How does a binder grip two helices whose small nonpolar patches lie among charged side chains? That is the problem at this site on a DUF1993 domain-containing protein from Betaproteobacteria, where alanine, valine, proline and leucine share a surface with glutamates and an arginine.

Target sequence: MSAMSPTLSMYEASVPVFARYLNQLSAMLDLAQKHARKQGLDANTLLQARLSPTMYPFIKQVEIAAGFALRACAPLAGLDKPADPTHIDGFDSLQKRIQQVLAFLESITPERMAGSEDREFTSQAGLEPVSLRGPVFLTQYALPNFFFHVTTAYAILRHMGVGIGKSDYDGFHTYA

Starting nanobody (VHH): EVQLVESGGGLVQAGGSLRLSCVASGIPVSSLYVAWYRQPPGNERDWVATISKHSTNYADSVKGRFTVSRDNAKNTLYLQMNSLEPEDTATYYCWDIMRNIWGQGTLVTVSS

Folding the sequences together gives this model.
Amino acid sequence: MSAMSPTLSMYEASVPVFARYLNQLSAMLDLAQKHARKQGLDANTLLQARLSPTMYPFIKQVEIAAGFALRACAPLAGLDKPADPTHIDGFDSLQKRIQQVLAFLESITPERMAGSEDREFTSQAGLEPVSLRGPVFLTQYALPNFFFHVTTAYAILRHMGVGIGKSDYDGFHTYA
Amino acid sequence: EVQLVESGGGLVQAGGSLRLSCVASGIPVSSLYVAWYRQPPGNERDWVATISKHSTNYADSVKGRFTVSRDNAKNTLYLQMNSLEPEDTATYYCWDIMRNIWGQGTLVTVSS
């Protein structure tokens, strides 16, 4: 309950948001792995589960979500994006990737994002690139795509019987 | 619940030093991702420093003069401020980046 001005900078709207939900995703991965062990479920069955034949499986949903945090924050910070991982094949490698992305996000200072609100950012959106000013790039492109994949990952886990809820997703909700 | 409480502010002469404290409760300080910000009178807040699990970073205006550290035993973060200048006058806040929790602030006044 600080009396501070509530003006959100590009940094405040990006790094903390991605970091929060990646930490929640990491916690949900732990719960999913424990669930599989407890139920005698093969881990790969859970990792390869999908909501539709034409949608990516759980493992890919998590990988893409982690990647979107970099695809957003590296350009906004004026930094080269770290290399994609060479191999993602299980819960341990997903966790390692999330930790690498979190470490990168933690290295970003607010000063590195100064002026990004006035710059344009290009991203490949399917067959065509899009070029968007910083606020639109972040709020209308990057964050919605990140949340699409985090939410889809959450939904796959729920569909597969993992006992998670909204509190595991966002860390804000509490149920009695 | 997680709470952050700043203390250690006061009046100091230019060239002097102060150490601010940010006491955490409800979470170990070792797991915090925290920034120090300051708000000069009548101005917008400025970033001062950030400490995370992996790194510590400082604004250019305070590099070499300010240092952030942890004391796990006291569950406290510190901002050591040396060679203070009148432009360092501000209310200083610690901010839990992950939880979006701010402390109440502590006023530092640097007189000439």
């Amino acid at each position: 309950m600080s009396a501070m001005s509530p003006t959100l900078s590009m940094y405040e709207a990006s790094v903390p948001v991605f970091a929060r939900y990646l930490n929640q995703l990491s916690a949900m991965l732990d719960l999913a792995q424990k669930h599989a062990r407890k139920q005698g479920l093969d881990a790969n069955t859970l990792l390869q589960a999908r909501l539709s034949p034409t949608m990516y499986p759980f493992i890919k949903q998590v990988e893409i979500a982690a990647g979107f945090a970099l695809r957003a924050c590296a350009p906004l910070a004026g930094l080269d994006k770290p290399a994609d991982p060479t191999h993602i094949d299980g819960f341990d490698s997903l966790q390692k990737r999330i930790q690498q992305v979190l470490a990168f996000l933690e290295s970003i200072t607010p000063e590195r994002m100064a002026g990004s609100e006035d710059r344009e950012f290009t991203s490949q959106a399917g067959l065509e690139p899009v070029s968007l000013r910083g606020p639109v790039f972040l709020t209308q492109y990057a964050l919605p795509n990140f949340f699409f994949h985090v939410t889809t990952a959450y939904a796959i886990l729920r569909h597969m019987g993992v006992g998670i809820g909204k509190s595991d997703y966002d860390g804000f909700h509490t149920y009695a | 619940e997680v709470q952050l409480v700043e203390s250690g502010g006061g009046l100091v002469q230019a060239g002097g030093s102060l150490r601010l404290s940010c006491v955490a409760s409800g979470i170990p300080v070792s797991s915090l991702y925290v920034a120090w910000y300051r708000q000069p009178p009548g101005n917008e807040r400025d970033w001062v420093a950030t400490i995370s699990k992996h790194s510590t970073n400082y604004a250019d205006s305070v590099k070499g003069r300010f240092t952030v550290s942890r004391d796990n035993a006291k569950n406290t973060l510190y901002l050591q401020m040396n060679s203070l200048e009148p432009e360092d006058t501000a209310t200083y806040y610690c901010w839990d980046i992950m939880r979006n929790i701010w402390g109440q602030g502590t006023l530092v006044t640097v007189s000439s």

The structures, and the effect attributed to each swap, are computed predictions rather than measurements. Numbering is sequential along each chain and follows no antibody scheme. Each design is made from the running best and compared with it, and its swaps carry forward only if it takes that place.

Q: His54, in the binder's CDR2 loop, rests on target Ala103 and hydrogen-bonds to target Glu106. What does H54R do?

A: Predicted binding is essentially unchanged, and the starting design stays. Arg54 keeps the Ala103 contact and forms a salt bridge with Glu106. Pairing these charges may gain little over the existing hydrogen bond, since both must shed water.

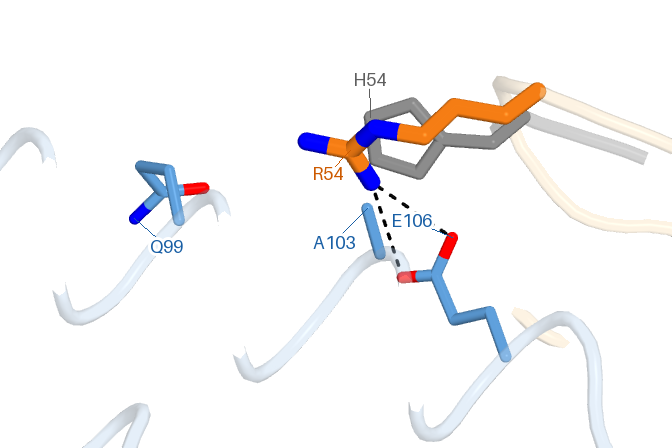
H54R beside target Ala103 and Glu106, with the old side chain gray, the new one orange and target residues blue. The close-ups each come from a single predicted structure, whose polar contacts are dashed; the description keeps to bonds found in a majority of the models.

Q: In CDR3, Met98 lies against target Ala19, Arg20 and Asn23, with a backbone hydrogen bond to Arg20. How does M98L fare?

A: It is predicted to strengthen binding greatly and becomes the running best. Leu98 keeps the Ala19 and Arg20 interactions but leaves Asn23, while binder Trp102 gains contact with target Met1. Leucine is shorter and less flexible than methionine, so it may settle against the helix at less cost.

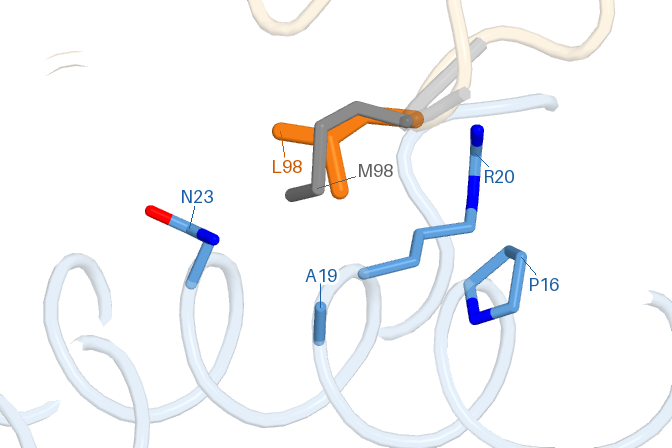
M98L with target Pro16, Ala19, Arg20 and Asn23.

Q: Tyr33 in CDR1 touches target Glu106, and Ile97 in CDR3 touches target Pro16. What follows from Y33W with I97L?

A: The pair outperforms the running best in silico, and both swaps carry forward. Trp33 spans the two helices, covering target Val15, Ala19, Leu105 and Glu106. Leu97 reaches target Tyr11 as well as Pro16, and binder His54 adds a backbone hydrogen bond with Glu106. Burying more nonpolar surface probably helps, though this design cannot divide the credit.

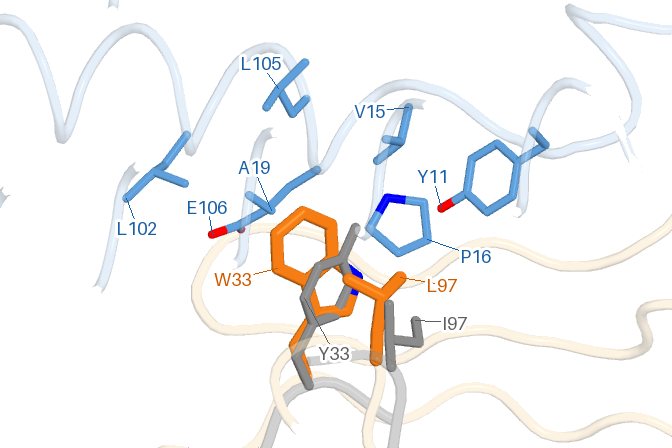
Y33W and I97L among target Tyr11, Val15, Pro16, Ala19, Leu105 and Glu106.

Q: Binder Leu98 now sits on target Ala19 and keeps its backbone bond to Arg20. What about L98F?

A: This is a far poorer predicted binder. Phe98 preserves the bond and touches target Ala19, Arg20 and Asn23, so lost contacts do not explain the result. A broad, rigid ring may fit awkwardly this close to the helix.

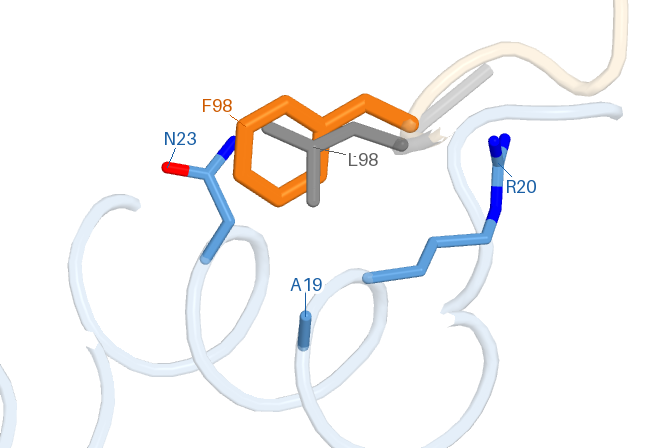
L98F against target Ala19, Arg20 and Asn23.

Q: Binder Lys53 in CDR2 grazes target Glu106, while Leu97 covers target Tyr11 and Pro16, and Leu98 meets target Ala19 and Arg20. What do K53Y, L97R and L98F do together?

A: They are predicted to weaken binding sharply. No reliable bound arrangement emerges, so there are no new contacts to read. L98F was already costly alone, and putting arginine's charge on a nonpolar patch may add to the cost.

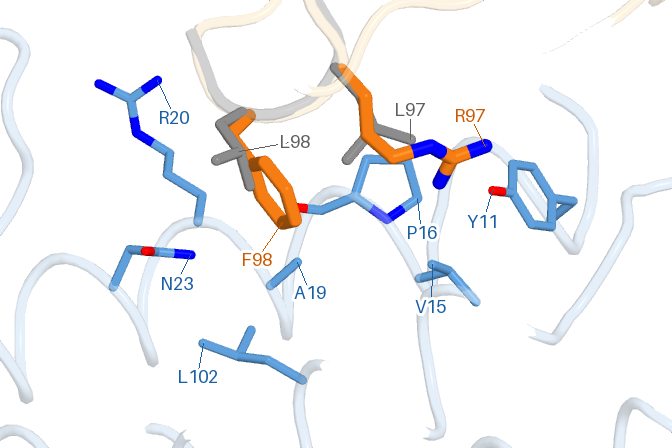
L98F and L97R laid onto the earlier design's pose, near target Tyr11, Pro16, Ala19 and Arg20.

Q: What happens when L97F alone replaces the leucine lying against target Tyr11 and Pro16?

A: The design underperforms in silico. Phe97 stays on Pro16 but loses Tyr11. Both side chains are hydrophobic, which suggests that shape matters: leucine's forked tip appears to meet both partners more easily than a flat ring does.

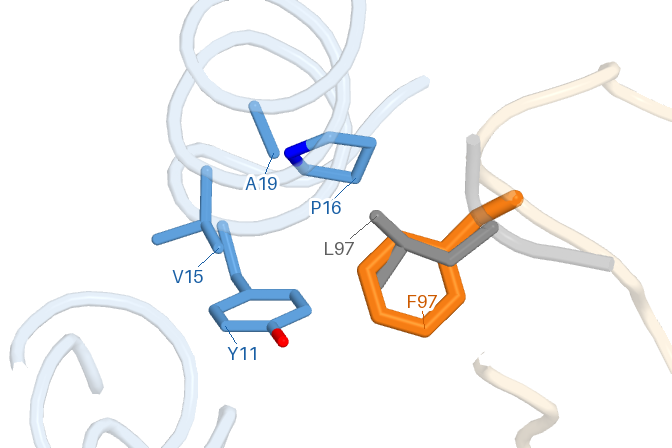
L97F with target Tyr11, Val15, Pro16 and Ala19.

Q: Binder His54 touches and hydrogen-bonds to target Glu106, and Leu98 engages target Ala19 and Arg20. How do H54Q and L98D turn out?

A: Predicted binding is much weaker, and the nanobody cannot be placed with confidence. Aspartate might seem a natural partner for Arg20, but it would also bring a charge against Ala19, where leucine offered a nonpolar surface. Glutamine may separately disturb the bonds to Glu106.

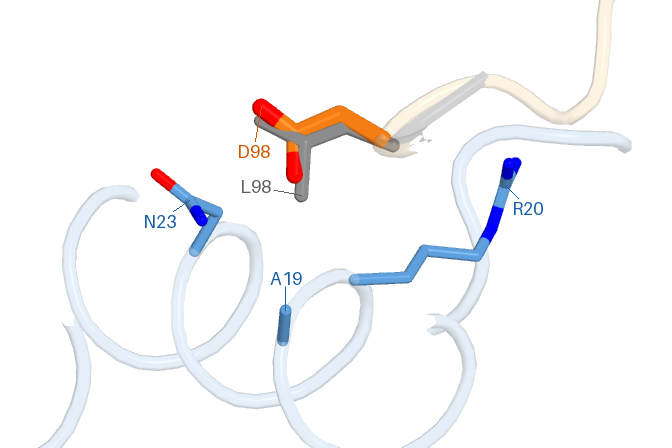
L98D laid onto the earlier design's pose, beside target Ala19, Arg20 and Asn23.

Q: Binder Trp33 covers target Val15, Ala19, Leu105 and Glu106. What is the effect of W33V?

A: It underperforms by a wide margin in silico. Val33 only brushes Glu106, and binder His54 loses its packing and backbone bond there too. Valine seems too short to bridge the helices, and the tryptophan may also help hold CDR2 in position.

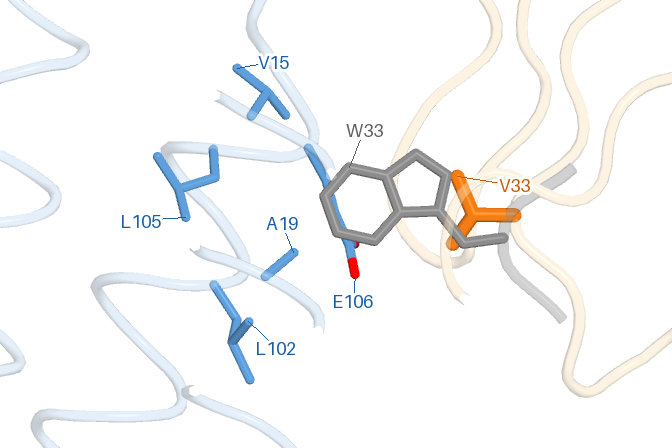
W33V facing target Val15, Ala19, Leu105 and Glu106.

Q: And W33M, replacing the same tryptophan on the same patch?

A: This swap also gives a much poorer predicted binder. Met33 lies against Glu106 but misses the target's Val15, Ala19 and Leu105, and binder His54 suffers the same losses. A longer nonpolar chain apparently cannot stand in for the broad indole ring.

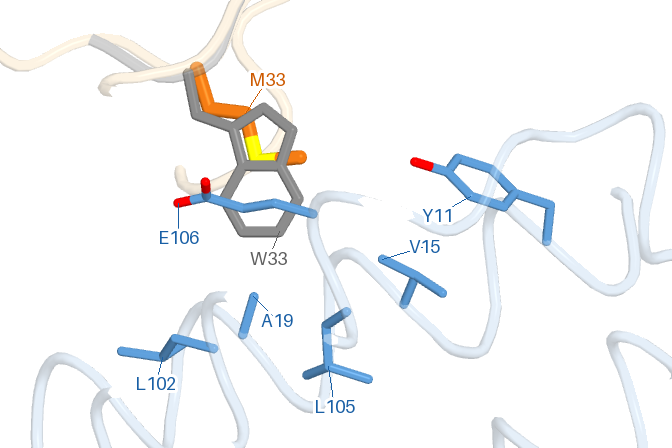
W33M with target Val15, Ala19, Leu105 and Glu106.

Q: Asn57 in CDR2 rests on target Thr109, while binder Trp33 bridges the helices and Leu98 covers target Ala19. What comes of W33L, N57R and L98Y?

A: Binding is predicted to weaken greatly, with no dependable model of the complex. The single swaps suggest two causes, a smaller residue at 33 and an aromatic ring at 98. The part played by Arg57 is unknown.

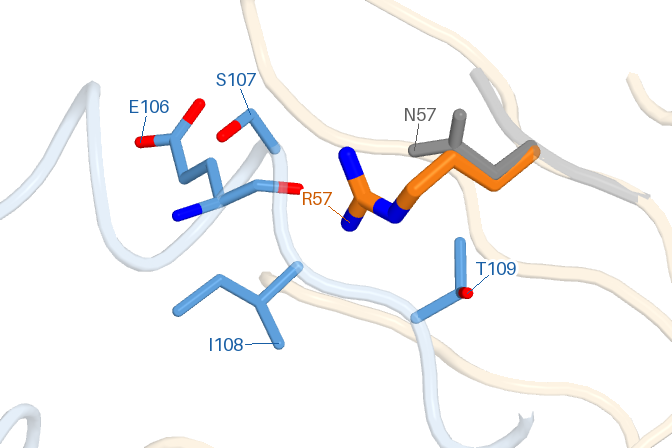
N57R laid onto the earlier design's pose, near target Glu106, Ser107 and Thr109.

Q: Ser52 in CDR2 touches and hydrogen-bonds to target Glu106, and the binder's Leu97 and Leu98 cover target Tyr11, Pro16 and Ala19. How do S52G, L97M and L98S compare?

A: They make a poorer predicted binder. Gly52 has no hydroxyl to offer Glu106, Met97 only skims Tyr11 and Pro16, and Ser98 keeps just the backbone bond to target Arg20. Binder Trp33 also slips off target Leu105. A new backbone bond between binder Lys53 and Glu106 seems insufficient to offset these losses.

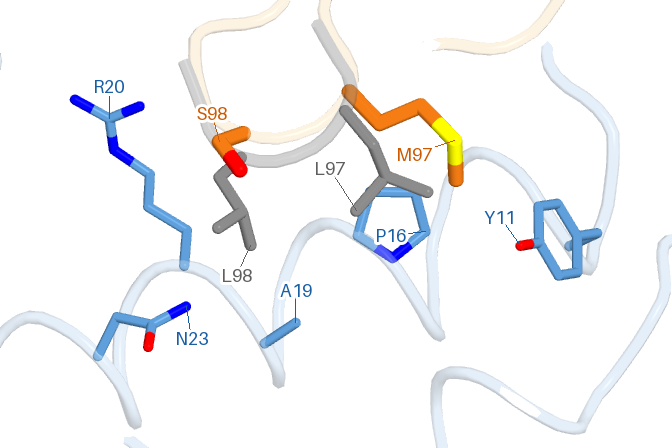
L98S and L97M with target Tyr11, Pro16, Ala19 and Arg20.

Q: Starting from those same contacts at binder Ser52, Leu97 and Leu98, what do S52D, L97R and L98V give?

A: The design badly underperforms in silico, and its position on the target is uncertain. Asp52 would put a negative charge beside target Glu106, and Arg97 a positive one against target Pro16. Either could be responsible, so little can be learned about Val98.

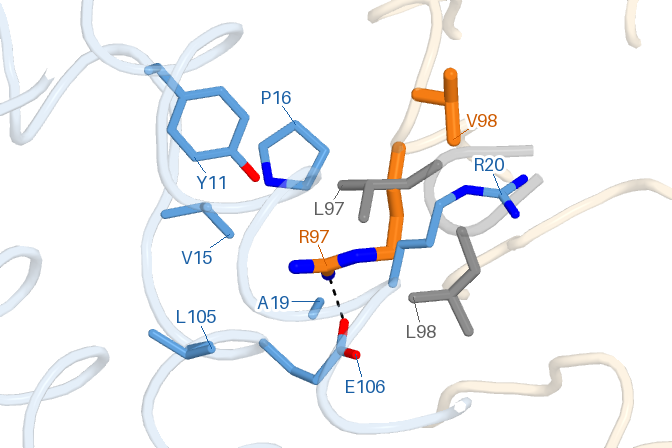
L97R and L98V near target Tyr11, Pro16, Ala19 and Arg20.

Q: Binder Trp33 spans the helices, Ser55 in CDR2 touches target Glu106, and Asn57 touches target Thr109. What about W33Y, S55N and N57R?

A: Together they are predicted to weaken binding severely. No trustworthy pose results. Tyrosine at 33 reached only Glu106 in the starting design, so its return plausibly uncovers the nonpolar patch, though the CDR2 swaps may contribute.

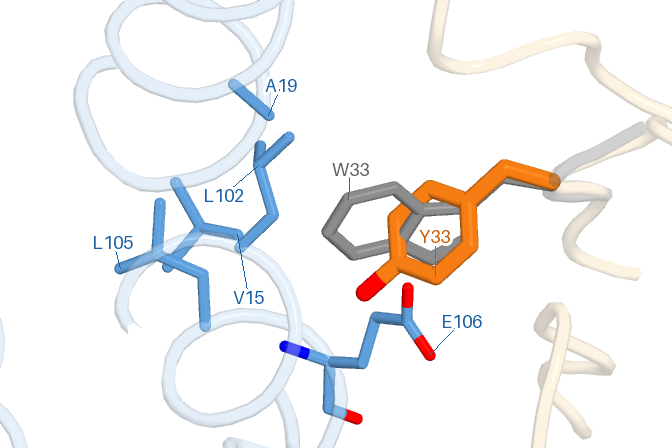
W33Y laid onto the earlier design's pose, facing target Val15, Ala19, Leu105 and Glu106.

Q: Ser31 in CDR1 has no lasting target contact, binder Ser55 touches target Glu106, and Leu98 meets target Ala19 and Arg20. What follows from S31I, S55N and L98V?

A: This is a better predicted binder and becomes the running best. Val98 keeps the backbone bond to Arg20 and leans on target Asn23 in place of Ala19, while binder Arg99 gains its own backbone bond to Arg20. Ile31 makes no steady contact, Asn55 merely grazes target Ala103, Glu106 and Ser107, and binder His54 loses its packing against Glu106. The smaller valine may let CDR3 sit closer, but no swap is isolated here.

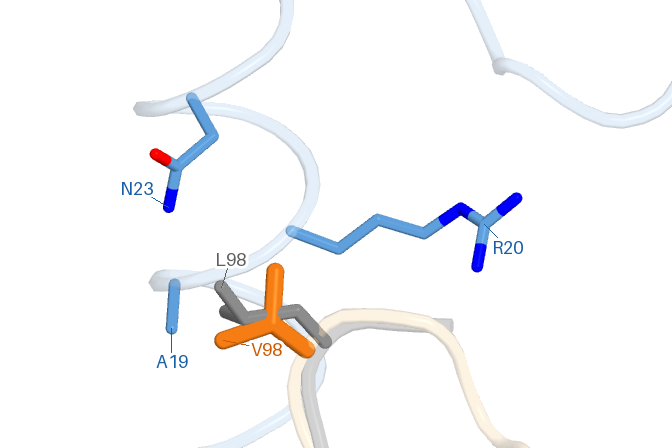
L98V beside target Ala19, Arg20 and Asn23.

Q: Ala59 in CDR2 lightly touches target Glu111, and Arg99 in CDR3 has its backbone bond to target Arg20. What do A59T and R99N do?

A: They are predicted to weaken binding. Asn99 keeps the bond to Arg20, and Thr59 hydrogen-bonds to Glu111, but binder Asp60 loses its backbone bond to that glutamate. The exchange may be unfavorable, although the contacts do not clearly explain the decline.

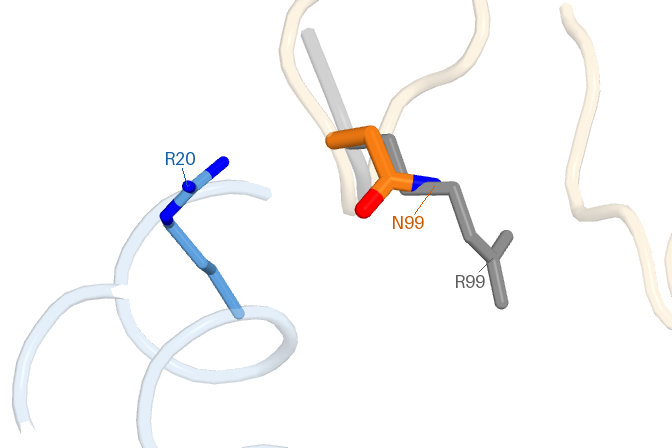
R99N next to target Arg20.

Q: Binder Asn57 touches target Thr109, Leu97 covers target Tyr11 and Pro16, and Val98 meets target Arg20 and Asn23. How do N57H, L97V and V98D fare?

A: The result is a far poorer predicted binder. His57 stays on Thr109, but Val97 loses Tyr11. Asp98 touches target Ala19 and hydrogen-bonds to Asn23 while giving up the backbone bond to Arg20, and binder Ser52 no longer presses against target Glu106. The CDR3 losses are a plausible cause.

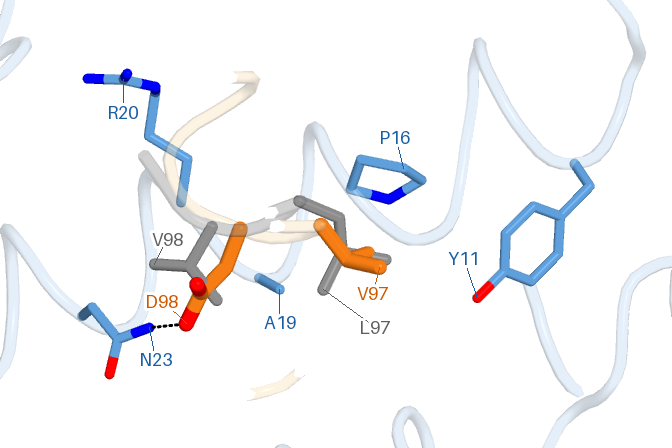
V98D and L97V among target Tyr11, Pro16, Ala19, Arg20 and Asn23.

Q: With binder Asn57 on target Thr109 and Leu97 on target Tyr11 and Pro16, what do N57H and L97Y give?

A: The pair strongly underperforms in silico. Yet His57 touches target Ser107 and Thr109 and bonds to the backbone of target Glu106, while Tyr97 keeps both of leucine's partners and hydrogen-bonds to Tyr11. These local contacts do not explain the outcome. Framework Arg45 loses target Met4, hinting that the larger rings shift the nanobody.

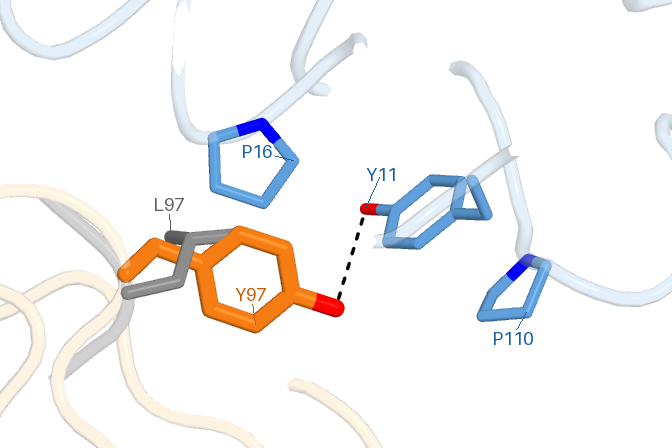
L97Y with target Tyr11, Pro16 and Pro110.

The best design overall carries S31I, Y33W, S55N, I97L and M98V. It is a far better predicted binder than the starting nanobody, and its interface is modelled with confidence.

Final sequence: EVQLVESGGGLVQAGGSLRLSCVASGIPVSILWVAWYRQPPGNERDWVATISKHNTNYADSVKGRFTVSRDNAKNTLYLQMNSLEPEDTATYYCWDLVRNIWGQGTLVTVSS

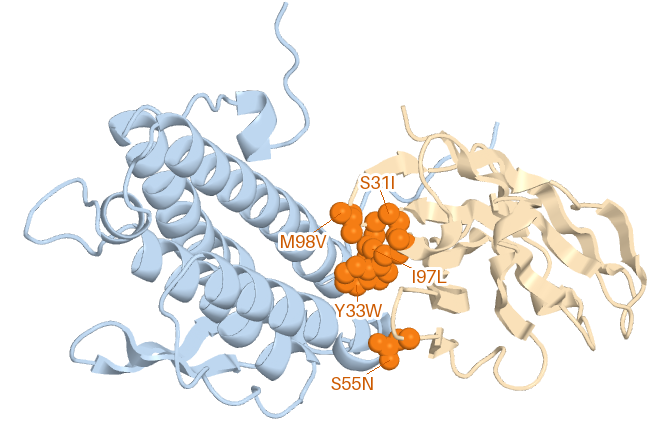
The whole final complex, with the target pale blue, the binder pale orange and side chains that differ from the start as orange spheres.

Q: What does this target want from a binder?

A: The predictions favor tryptophan at binder position 33, broad enough to cover target Val15, Ala19, Leu105 and Glu106. At 97 they favor leucine, meeting target Tyr11 and Pro16. At 98 they favor a compact, branched nonpolar residue, leucine or valine, with the CDR3 backbone bonded to target Arg20. Around target Glu106 they favor hydrogen-bond donors such as Ser52 and His54, with arginine comparable at 54 in the starting design.

Positions never varied complete the modelled interface. Binder Arg45 pairs with target Glu12, Trp95 lies on target Glu12 and Pro16, Trp47 covers target Thr109 to Glu111, and Tyr93 and Trp102 meet target Met4.

The predictions disfavor smaller side chains at 33 and phenylalanine at 97 or 98. Charges at 97 or 98 and replacements of Ser52 or Asn57 also appear only in poorer predicted binders, though always alongside other swaps. On this surface, a side chain's fit appears to matter more than added contacts.